The target is a bacterial DUF5615 domain-containing protein.

Target sequence: MRFVLDEDVDAKAVGSLLRRRGHECWSIVEAGLGGSDDDEVAIYADDRGAVLITHDAEATRRRRRFTFGRHVFLRCHQLDAVALLERHLDELVRFVELRGVGVYEVARAGVSYRPPRWETD

Starting minibinder: SNKERLRRLVRKLFEIRKQAPKNKETYRKQLEAFRDEVRDFRRDLDEGDEEIREELEYLEKTVDYYLRKVRRDDDDDDDRDRRRRRRRQ

Backbone model:
């Protein structure tokens, strides 16, 4: 699976984990988009066919209202991201493959999915 | 309602995007017309429709991104007519 790491994600630690598990990933900074707003980051990831990973709760709230892509919110402190993903990555990948467009939250309890509101009205 | 109008626009964009692998000229023209529809809707909004305004701003940014990509690809293809002269591989 292809992942794009938002600027607030530890690109070295999380990127290494994802690559070890056989996934392609790069950071927004590596893409030359450092400092871009959350809309631009989301659009870039969607255009590349990549799943966006972020710690940003505000950007996630906006995507829950409206998104064209696959948005992953890591509900944890940045230092805990690798441990959280090691536990739940396989479930996350299965959810994304099954559900597609929408928002995925990864928390200690597991993975949850919410479709964008324009699909559920 | 404004929510229904937004939903129709989102669905239209998905249909337009299906043209990208089929016909780039049709795709570009449809994106340009769609952007005008989004801009018209933004002008029609009342001051109390802030949530929909935010969603339309995101939608317009999305369309502008796709248009820039289509134009960039066209420019690269034109510039690349002579690119076979430069050994890449």
């Amino acid at each position: 699976m292809r992942f794009v790491l938002d600027e607030d994600v530890d690109a070295k630690a999380v990127g290494s984990l994802l690559r070890r598990r056989g996934h392609e990933c790069w950071s927004i900074v590596e893409a030359g988009l450092g400092g871009s707003d959350d809309d631009e980051v989301a659009i870039y990831a969607d255009d590349r066919g990549a799943v966006l990973i972020t710690h940003d709760a505000e950007a996630t709230r906006r995507r829950r209202r409206f998104t064209f892509g696959r948005h992953v919110f890591l509900r944890c402190h940045q230092l805990d991201a690798v441990a959280l993903l090691e536990r739940h990555l396989d479930e996350l990948v299965r959810f994304v493959e099954l559900r597609g467009v929408g928002v995925y939250e990864v928390a200690r309890a597991g993975v949850s999915y919410r479709p964008p509101r324009w699909e559920t009205d | 309602s404004n929510k229904e109008r937004l939903r129709r626009l989102v669905r239209k964009l998905f249909e337009i995007r299906k043209q990208a692998p089929k016909n780039k000229e049709t795709y570009r023209k449809q994106l340009e017309a769609f952007r005008d529809e989004v801009r018209d809707f933004r002008r029609d909004l009342d001051e109390g429709d802030e949530e929909i305004r935010e969603e339309l701003e995101y939608l317009e940014k999305t369309v502008d991104y796709y248009l820039r990509k289509v134009r960039r690809d066209d420019d690269d293809d034109d510039d690349r007519d002579r690119r076979r002269r430069r050994r890449r591989q």

All structures and binding effects described here are computed, not measured.

## Mutant 1: p.Tyr66Arg

The change p.Tyr66Arg, in the binder's third helix, is predicted to be damaging. The original tyrosine only grazes the target's Asp47. Arginine could in principle pair with that acid, but the mutant has no reliable modelled position on the target, so contacts cannot explain the loss. The starting design remains the current lead.

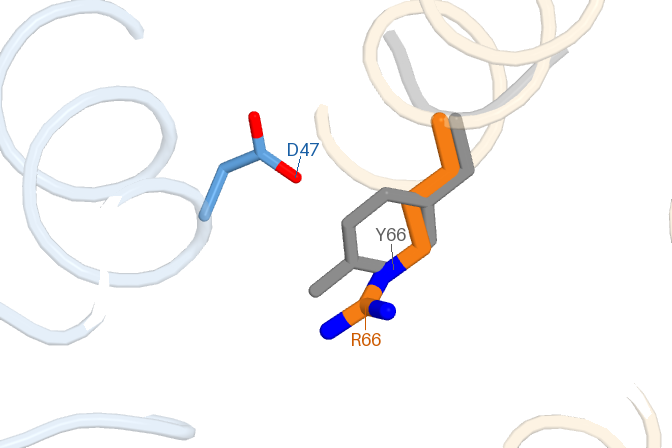
Close-up of p.Tyr66Arg, overlaid on the earlier pose near target Asp47, with the old side chain gray, the new one orange and the target blue. Throughout, dashed lines are the polar contacts of just the one model drawn; a bond that most other predictions lack is treated as absent in the text.

## Mutant 2: p.Arg7Gln

In the first helix, p.Arg7Gln brings a large predicted gain. Arginine lies against the target's Asp121 and forms a salt bridge with it, whereas glutamine hydrogen-bonds to the backbone of target Glu119. Elsewhere, binder Arg17 and Glu54 gain salt bridges to target Asp46 and Arg61, respectively, and binder Tyr58 meets target Thr67. The shorter, neutral side chain may let both helices settle more comfortably. This mutant becomes the current lead.

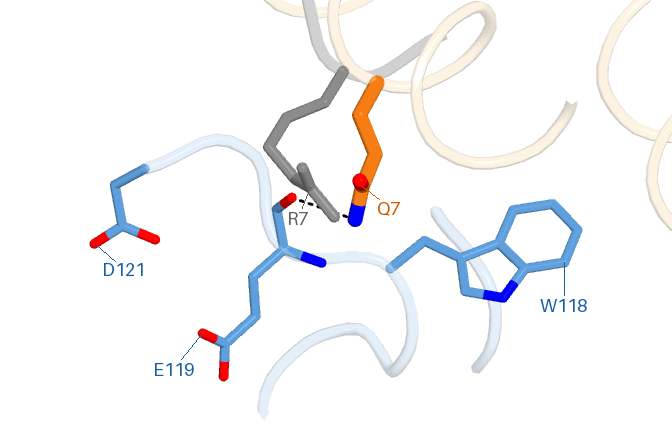
The change p.Arg7Gln beside target Trp118, Glu119 and Asp121.

## Mutant 3: p.Phe14Tyr and p.Tyr58Phe

With p.Phe14Tyr and p.Tyr58Phe together, the design is expected to be a much weaker binder. In the current lead, Phe14 rests on target Phe68. Binder Tyr58 sits among target Asp39, Ile43, Arg63, Phe66, Thr67 and Phe68, and hydrogen-bonds to the backbone of the last. One ring gains a hydroxyl and the other loses one, but no dependable complex emerges, and this pair alone cannot show which is responsible. Neither is kept.

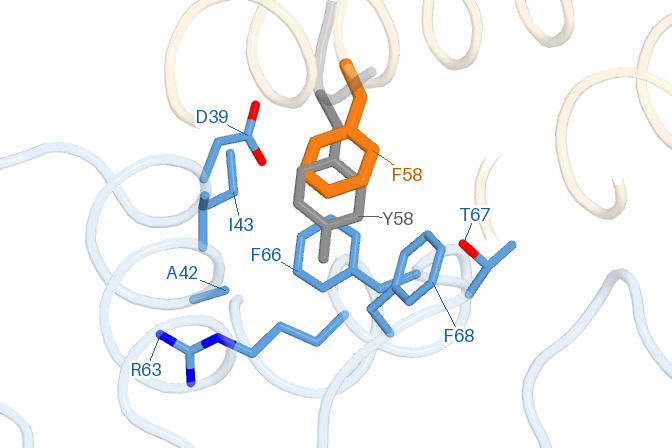
The site of p.Tyr58Phe, with target residues including Ile43, Phe66 and Phe68.

## Mutant 4: p.Gln7Glu

Introducing p.Gln7Glu gives a large predicted loss, so glutamine stays. Its amide can donate a hydrogen bond to the backbone of target Glu119. Glutamate has nearly the same shape but cannot donate that bond, and it brings negative charge toward the target's acidic end. Either could matter, though the mutant's placement is too uncertain to tell.

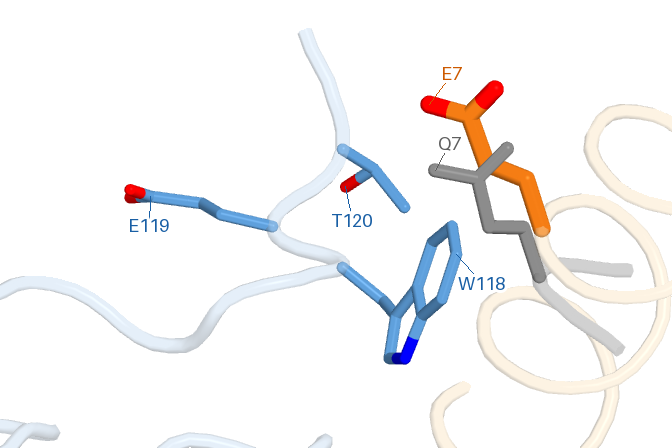
The change p.Gln7Glu with target Trp118, Glu119 and Thr120.

## Mutant 5: p.Glu55Gln and p.Tyr58Phe

Pairing p.Glu55Gln with p.Tyr58Phe in the third helix is predicted to be advantageous. Binder Glu55 forms a salt bridge with target Arg65 and touches target Trp118. Glutamine instead hydrogen-bonds to that arginine's backbone and leans on target Phe66. Binder Phe58 gives up the tyrosine's hydrogen bond and its contact with target Thr67, but keeps the other neighbours.

Both changes enter the current lead, although their contributions cannot be separated. The hydroxyl at position 58 looks dispensable here, which casts some suspicion on p.Phe14Tyr in mutant 3.

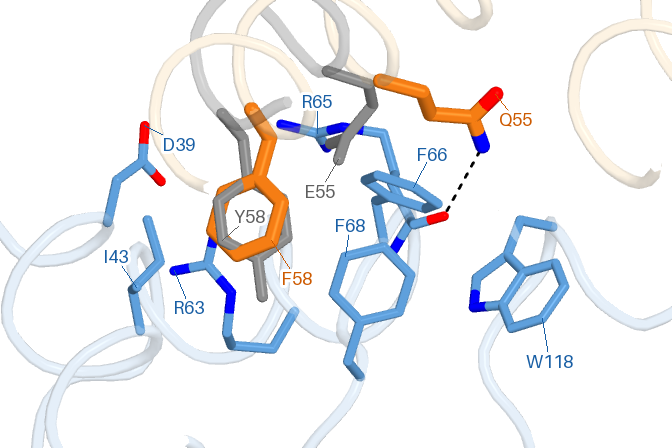
The changes p.Glu55Gln and p.Tyr58Phe among target residues including Arg65, Phe66, Phe68 and Trp118.

## Mutant 6: p.Thr62Ser and p.Tyr66Phe

Further along that helix, p.Thr62Ser and p.Tyr66Phe yield what is expected to be a stronger binder. Threonine sits against target Ile43 and Phe68, which the smaller serine only brushes. At binder position 66, a tyrosine that skims target Asp46 and Asp47 becomes a phenylalanine resting on Asp47. Binder Glu54 also gains a salt bridge to target Arg62. Trimming the two side chains may improve the helix's fit, though neither can be credited alone. Both are carried forward.

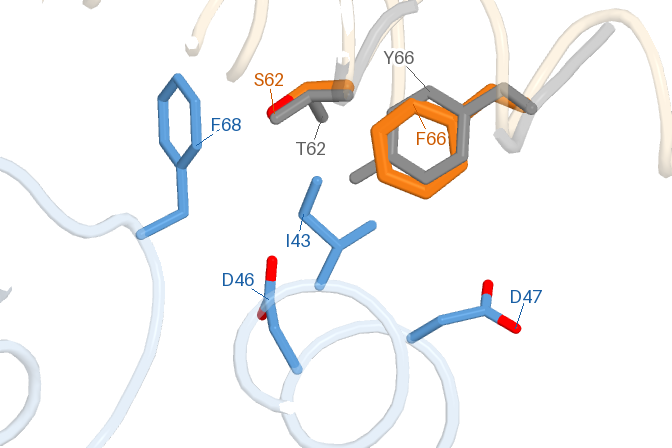
The changes p.Thr62Ser and p.Tyr66Phe near target Ile43, Asp46, Asp47 and Phe68.

## Mutant 7: p.Phe14Arg and p.Lys24Ala

The combination of p.Phe14Arg and p.Lys24Ala is predicted to be highly damaging and is dropped. Binder Phe14 has no lasting target contact in the current lead, while arginine reaches target Trp118 and forms a salt bridge with target Glu119. Position 24, in the binder's second helix, makes no consistent contact either way. Meanwhile, binder Lys3, Glu54 and Gln55 lose contacts with target Thr120, Phe66 and Trp118, respectively. The new salt bridge may come at the expense of the surrounding fit.

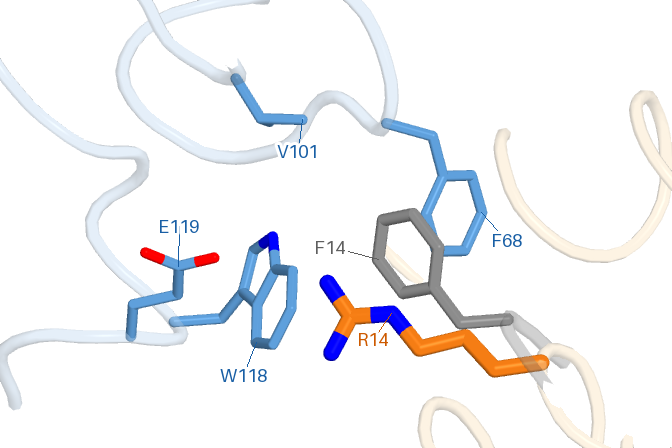
The change p.Phe14Arg with target Phe68, Val101, Trp118 and Glu119.

## Mutant 8: p.Gln7Arg and p.Phe14Arg

Combining p.Gln7Arg with p.Phe14Arg produces a predicted loss. The hydrogen bond from binder position 7 moves from the backbone of target Trp118 to that of Asp121. Binder Arg14 again engages target Trp118 and Glu119, and the contacts lost in mutant 7 disappear here too. Since one change reverses an earlier gain, either could contribute. The current lead stands.

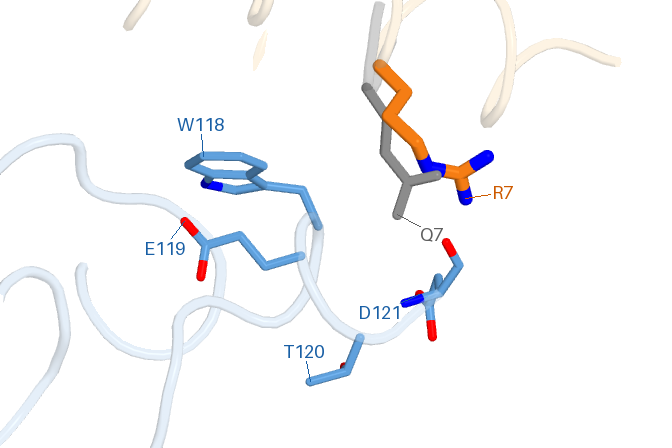
The change p.Gln7Arg alongside target Trp118, Glu119, Thr120 and Asp121.

## Mutant 9: p.Phe14Arg and p.Arg28Met

The mutant carrying p.Phe14Arg and p.Arg28Met is expected to be a weaker binder and is set aside. Neither residue at position 28, in the binder's second helix, holds on to the target. Binder Arg14 makes the same contacts as before, and binder Lys3 again loses its bond to target Thr120. Losses with three different partners point toward p.Phe14Arg, although none isolates it.

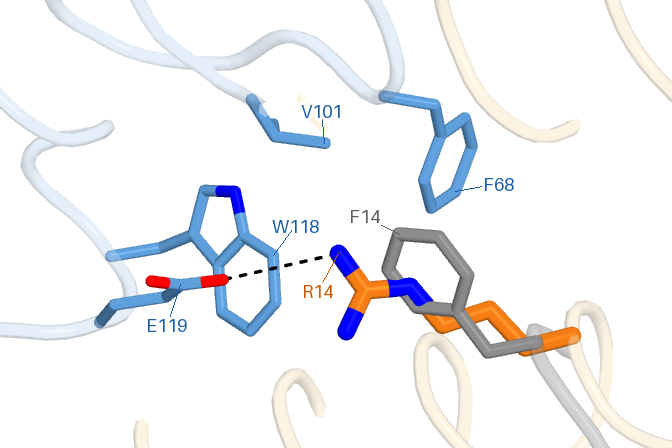
A view of p.Phe14Arg amid target Phe68, Val101, Trp118 and Glu119.

## Mutant 10: p.Glu47Pro

In the loop before the binder's third helix, p.Glu47Pro is predicted to be damaging. Neither side chain consistently touches the target, yet binder Glu54 loses its salt bridges to target Arg62 and Arg65, and binder Leu13 leaves target Phe68. Proline restricts the backbone and may shift the helices relative to each other. Despite some new first-helix contacts, the change is not kept.

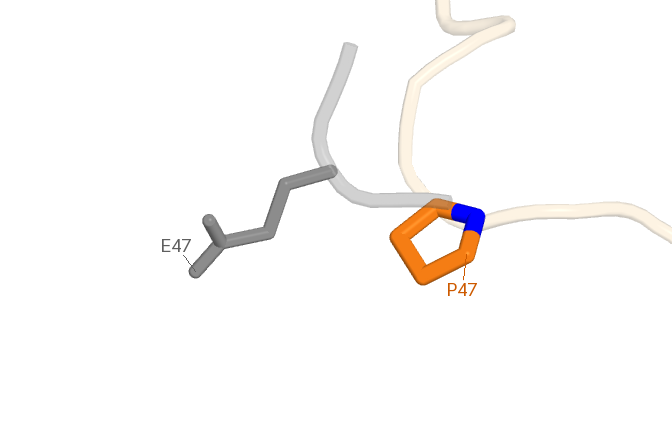
The change p.Glu47Pro, with no target residue near enough to draw.

## Mutant 11: p.Glu50Thr

Near the start of the third helix, p.Glu50Thr gives a predicted loss, leaving the current lead in place. Neither residue has a stable target partner. Binder Ser62 gains contact with target Phe68, while binder Glu54, Gln55 and Phe58 each lose some packing. Threonine's lower preference for helices is a possible cause, but direct contacts offer no explanation.

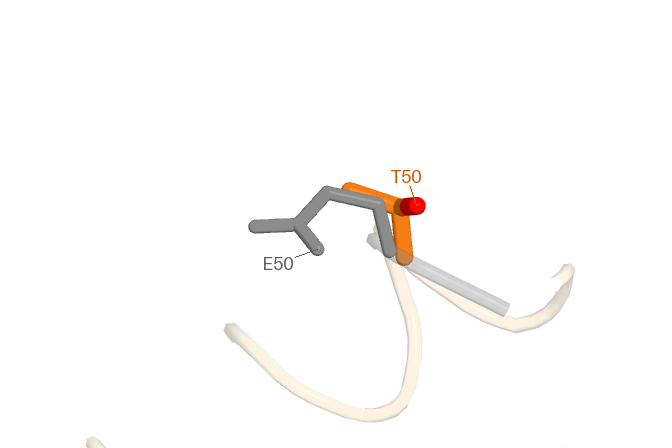
The change p.Glu50Thr, with no target residue within drawing range.

## Mutant 12: p.Lys3Arg and p.Phe66Ile

Together, p.Lys3Arg and p.Phe66Ile are predicted to be strongly damaging. Arginine keeps the lysine's hydrogen bond to the backbone of target Thr120, but not its packing against target Trp118. Isoleucine loses the contact that the binder's phenylalanine makes with target Asp47. The pair seems to loosen both ends of the interface, though the share of each is unknown. Both are discarded.

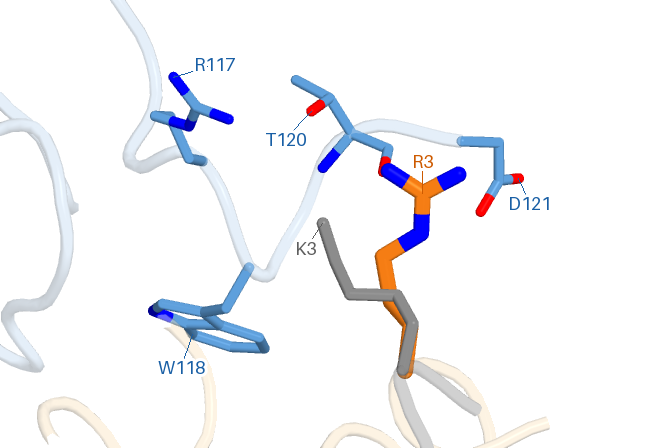
The change p.Lys3Arg near target Arg117, Trp118, Thr120 and Asp121.

## Mutant 13: p.Phe14Tyr and p.Arg17Thr

In the first helix, p.Phe14Tyr and p.Arg17Thr add up to a large predicted loss, and neither is retained. Tyrosine picks up a contact with target Phe68, but threonine cannot replace the salt bridge from binder Arg17 to target Asp46. That missing charge pair is a plausible cause. However, p.Phe14Tyr also features in mutant 3's large loss, so it remains a suspect.

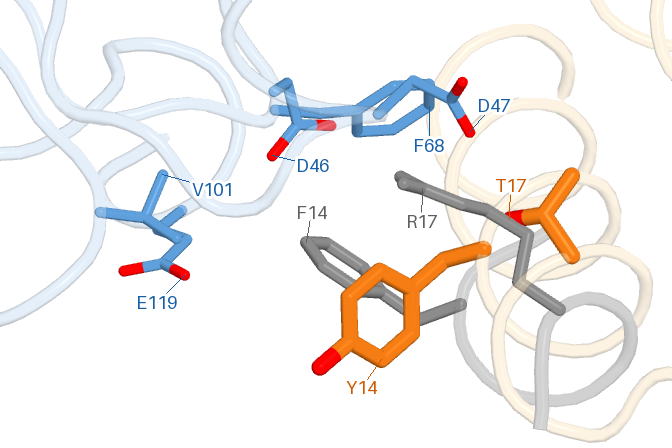
The changes p.Phe14Tyr and p.Arg17Thr with target residues including Asp46, Asp47 and Phe68.

## Mutant 14: p.Phe58Met

With p.Phe58Met, the design is expected to be a weaker binder. The phenylalanine ring touches target Asp39, Ile43, Phe66, Thr67, Phe68 and Trp118, whereas methionine reaches only target Arg62 and Phe66. Both residues are hydrophobic, which suggests that this site prefers a broad, flat ring to a slender, flexible chain. Phenylalanine stays.

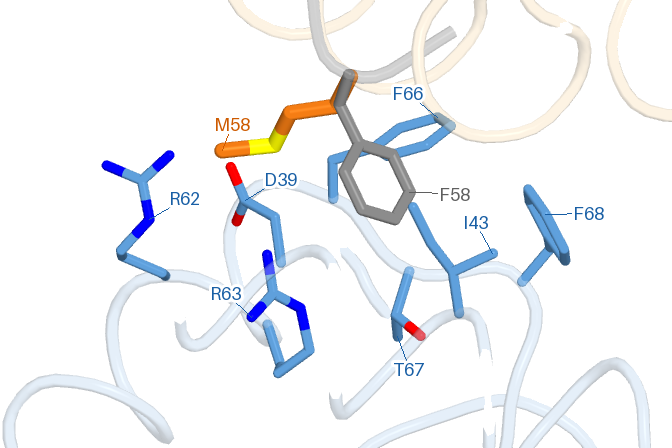
The change p.Phe58Met among target residues including Ile43, Arg62, Phe66 and Phe68.

## Mutant 15: p.Glu54Lys

The charge reversal p.Glu54Lys is predicted to be damaging. This third-helix glutamate forms salt bridges with target Arg62 and Arg65 and lies against target Phe66. Lysine gives up those interactions and places its positive charge beside target Arg65. Trading attraction for repulsion probably explains the loss, and the current lead is unchanged.

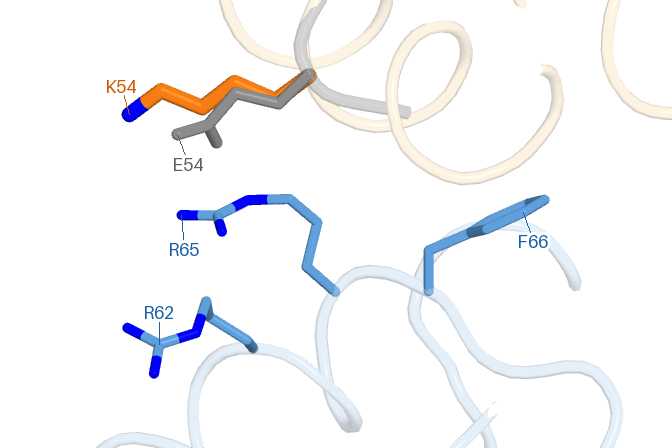
The change p.Glu54Lys facing target Arg62, Arg65 and Phe66.

## Mutant 16: p.Leu13Ala and p.Glu54Met

Making both p.Leu13Ala and p.Glu54Met results in a predicted loss, so neither is adopted. In the first helix, alanine still touches target Phe68, though it offers less surface than leucine. Methionine makes only glancing contact with target Arg62, Arg65 and Phe66, and cannot form the glutamate's salt bridges. This fits a preference for an acid at binder position 54, but the smaller residue at 13 may also contribute.

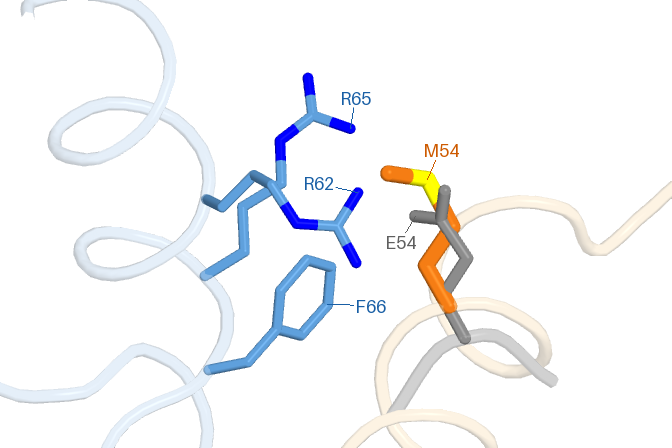
The change p.Glu54Met beside target Arg62, Arg65 and Phe66.

## What this target wants from a binder

The best design overall is mutant 6, which is expected to be a much stronger binder than the starting design. It carries p.Arg7Gln, p.Glu55Gln, p.Tyr58Phe, p.Thr62Ser and p.Tyr66Phe.

Final sequence: SNKERLQRLVRKLFEIRKQAPKNKETYRKQLEAFRDEVRDFRRDLDEGDEEIREQLEFLEKSVDYFLRKVRRDDDDDDDRDRRRRRRRQ

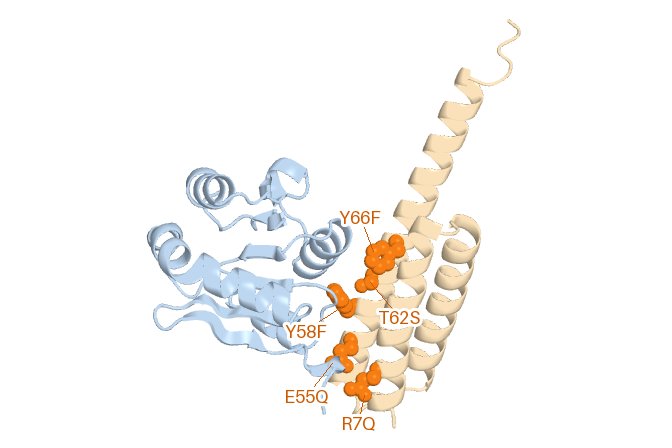
The whole final complex, with the target pale blue, the binder pale orange and side chains that differ from the start as orange spheres.

The predictions favor a hydrophobic centre, built from the binder's first and third helices, over target Phe66, Phe68 and Trp118. An aromatic ring at binder position 58 anchors it, supported by Leu6, Val10, Leu13 and Leu59. Neutral glutamines at binder positions 7 and 55 hydrogen-bond to the target's backbone, with the clearest evidence at 7.

Around that centre, the predictions favor complementary charges. Binder Glu54 faces target Arg62 and Arg65, and binder Glu51 pairs with target Arg117. Binder Arg17, Lys61 and Lys69 meet the target's aspartates at 37, 39, 46 and 47. The binder's aromatic Tyr65 and Phe66 rest against target Asp47, with a small serine nearby at binder position 62.

The modelled losses argue against arginine or glutamate at binder position 7, lysine at 54 and methionine at 58. Paired changes also suggest caution about replacing the binder's Lys3, Leu13, Phe14, Arg17 or Phe66. Even binder Glu47 and Glu50, which have no regular target partner, are favored over proline and threonine, perhaps because they help keep the binding helices in position.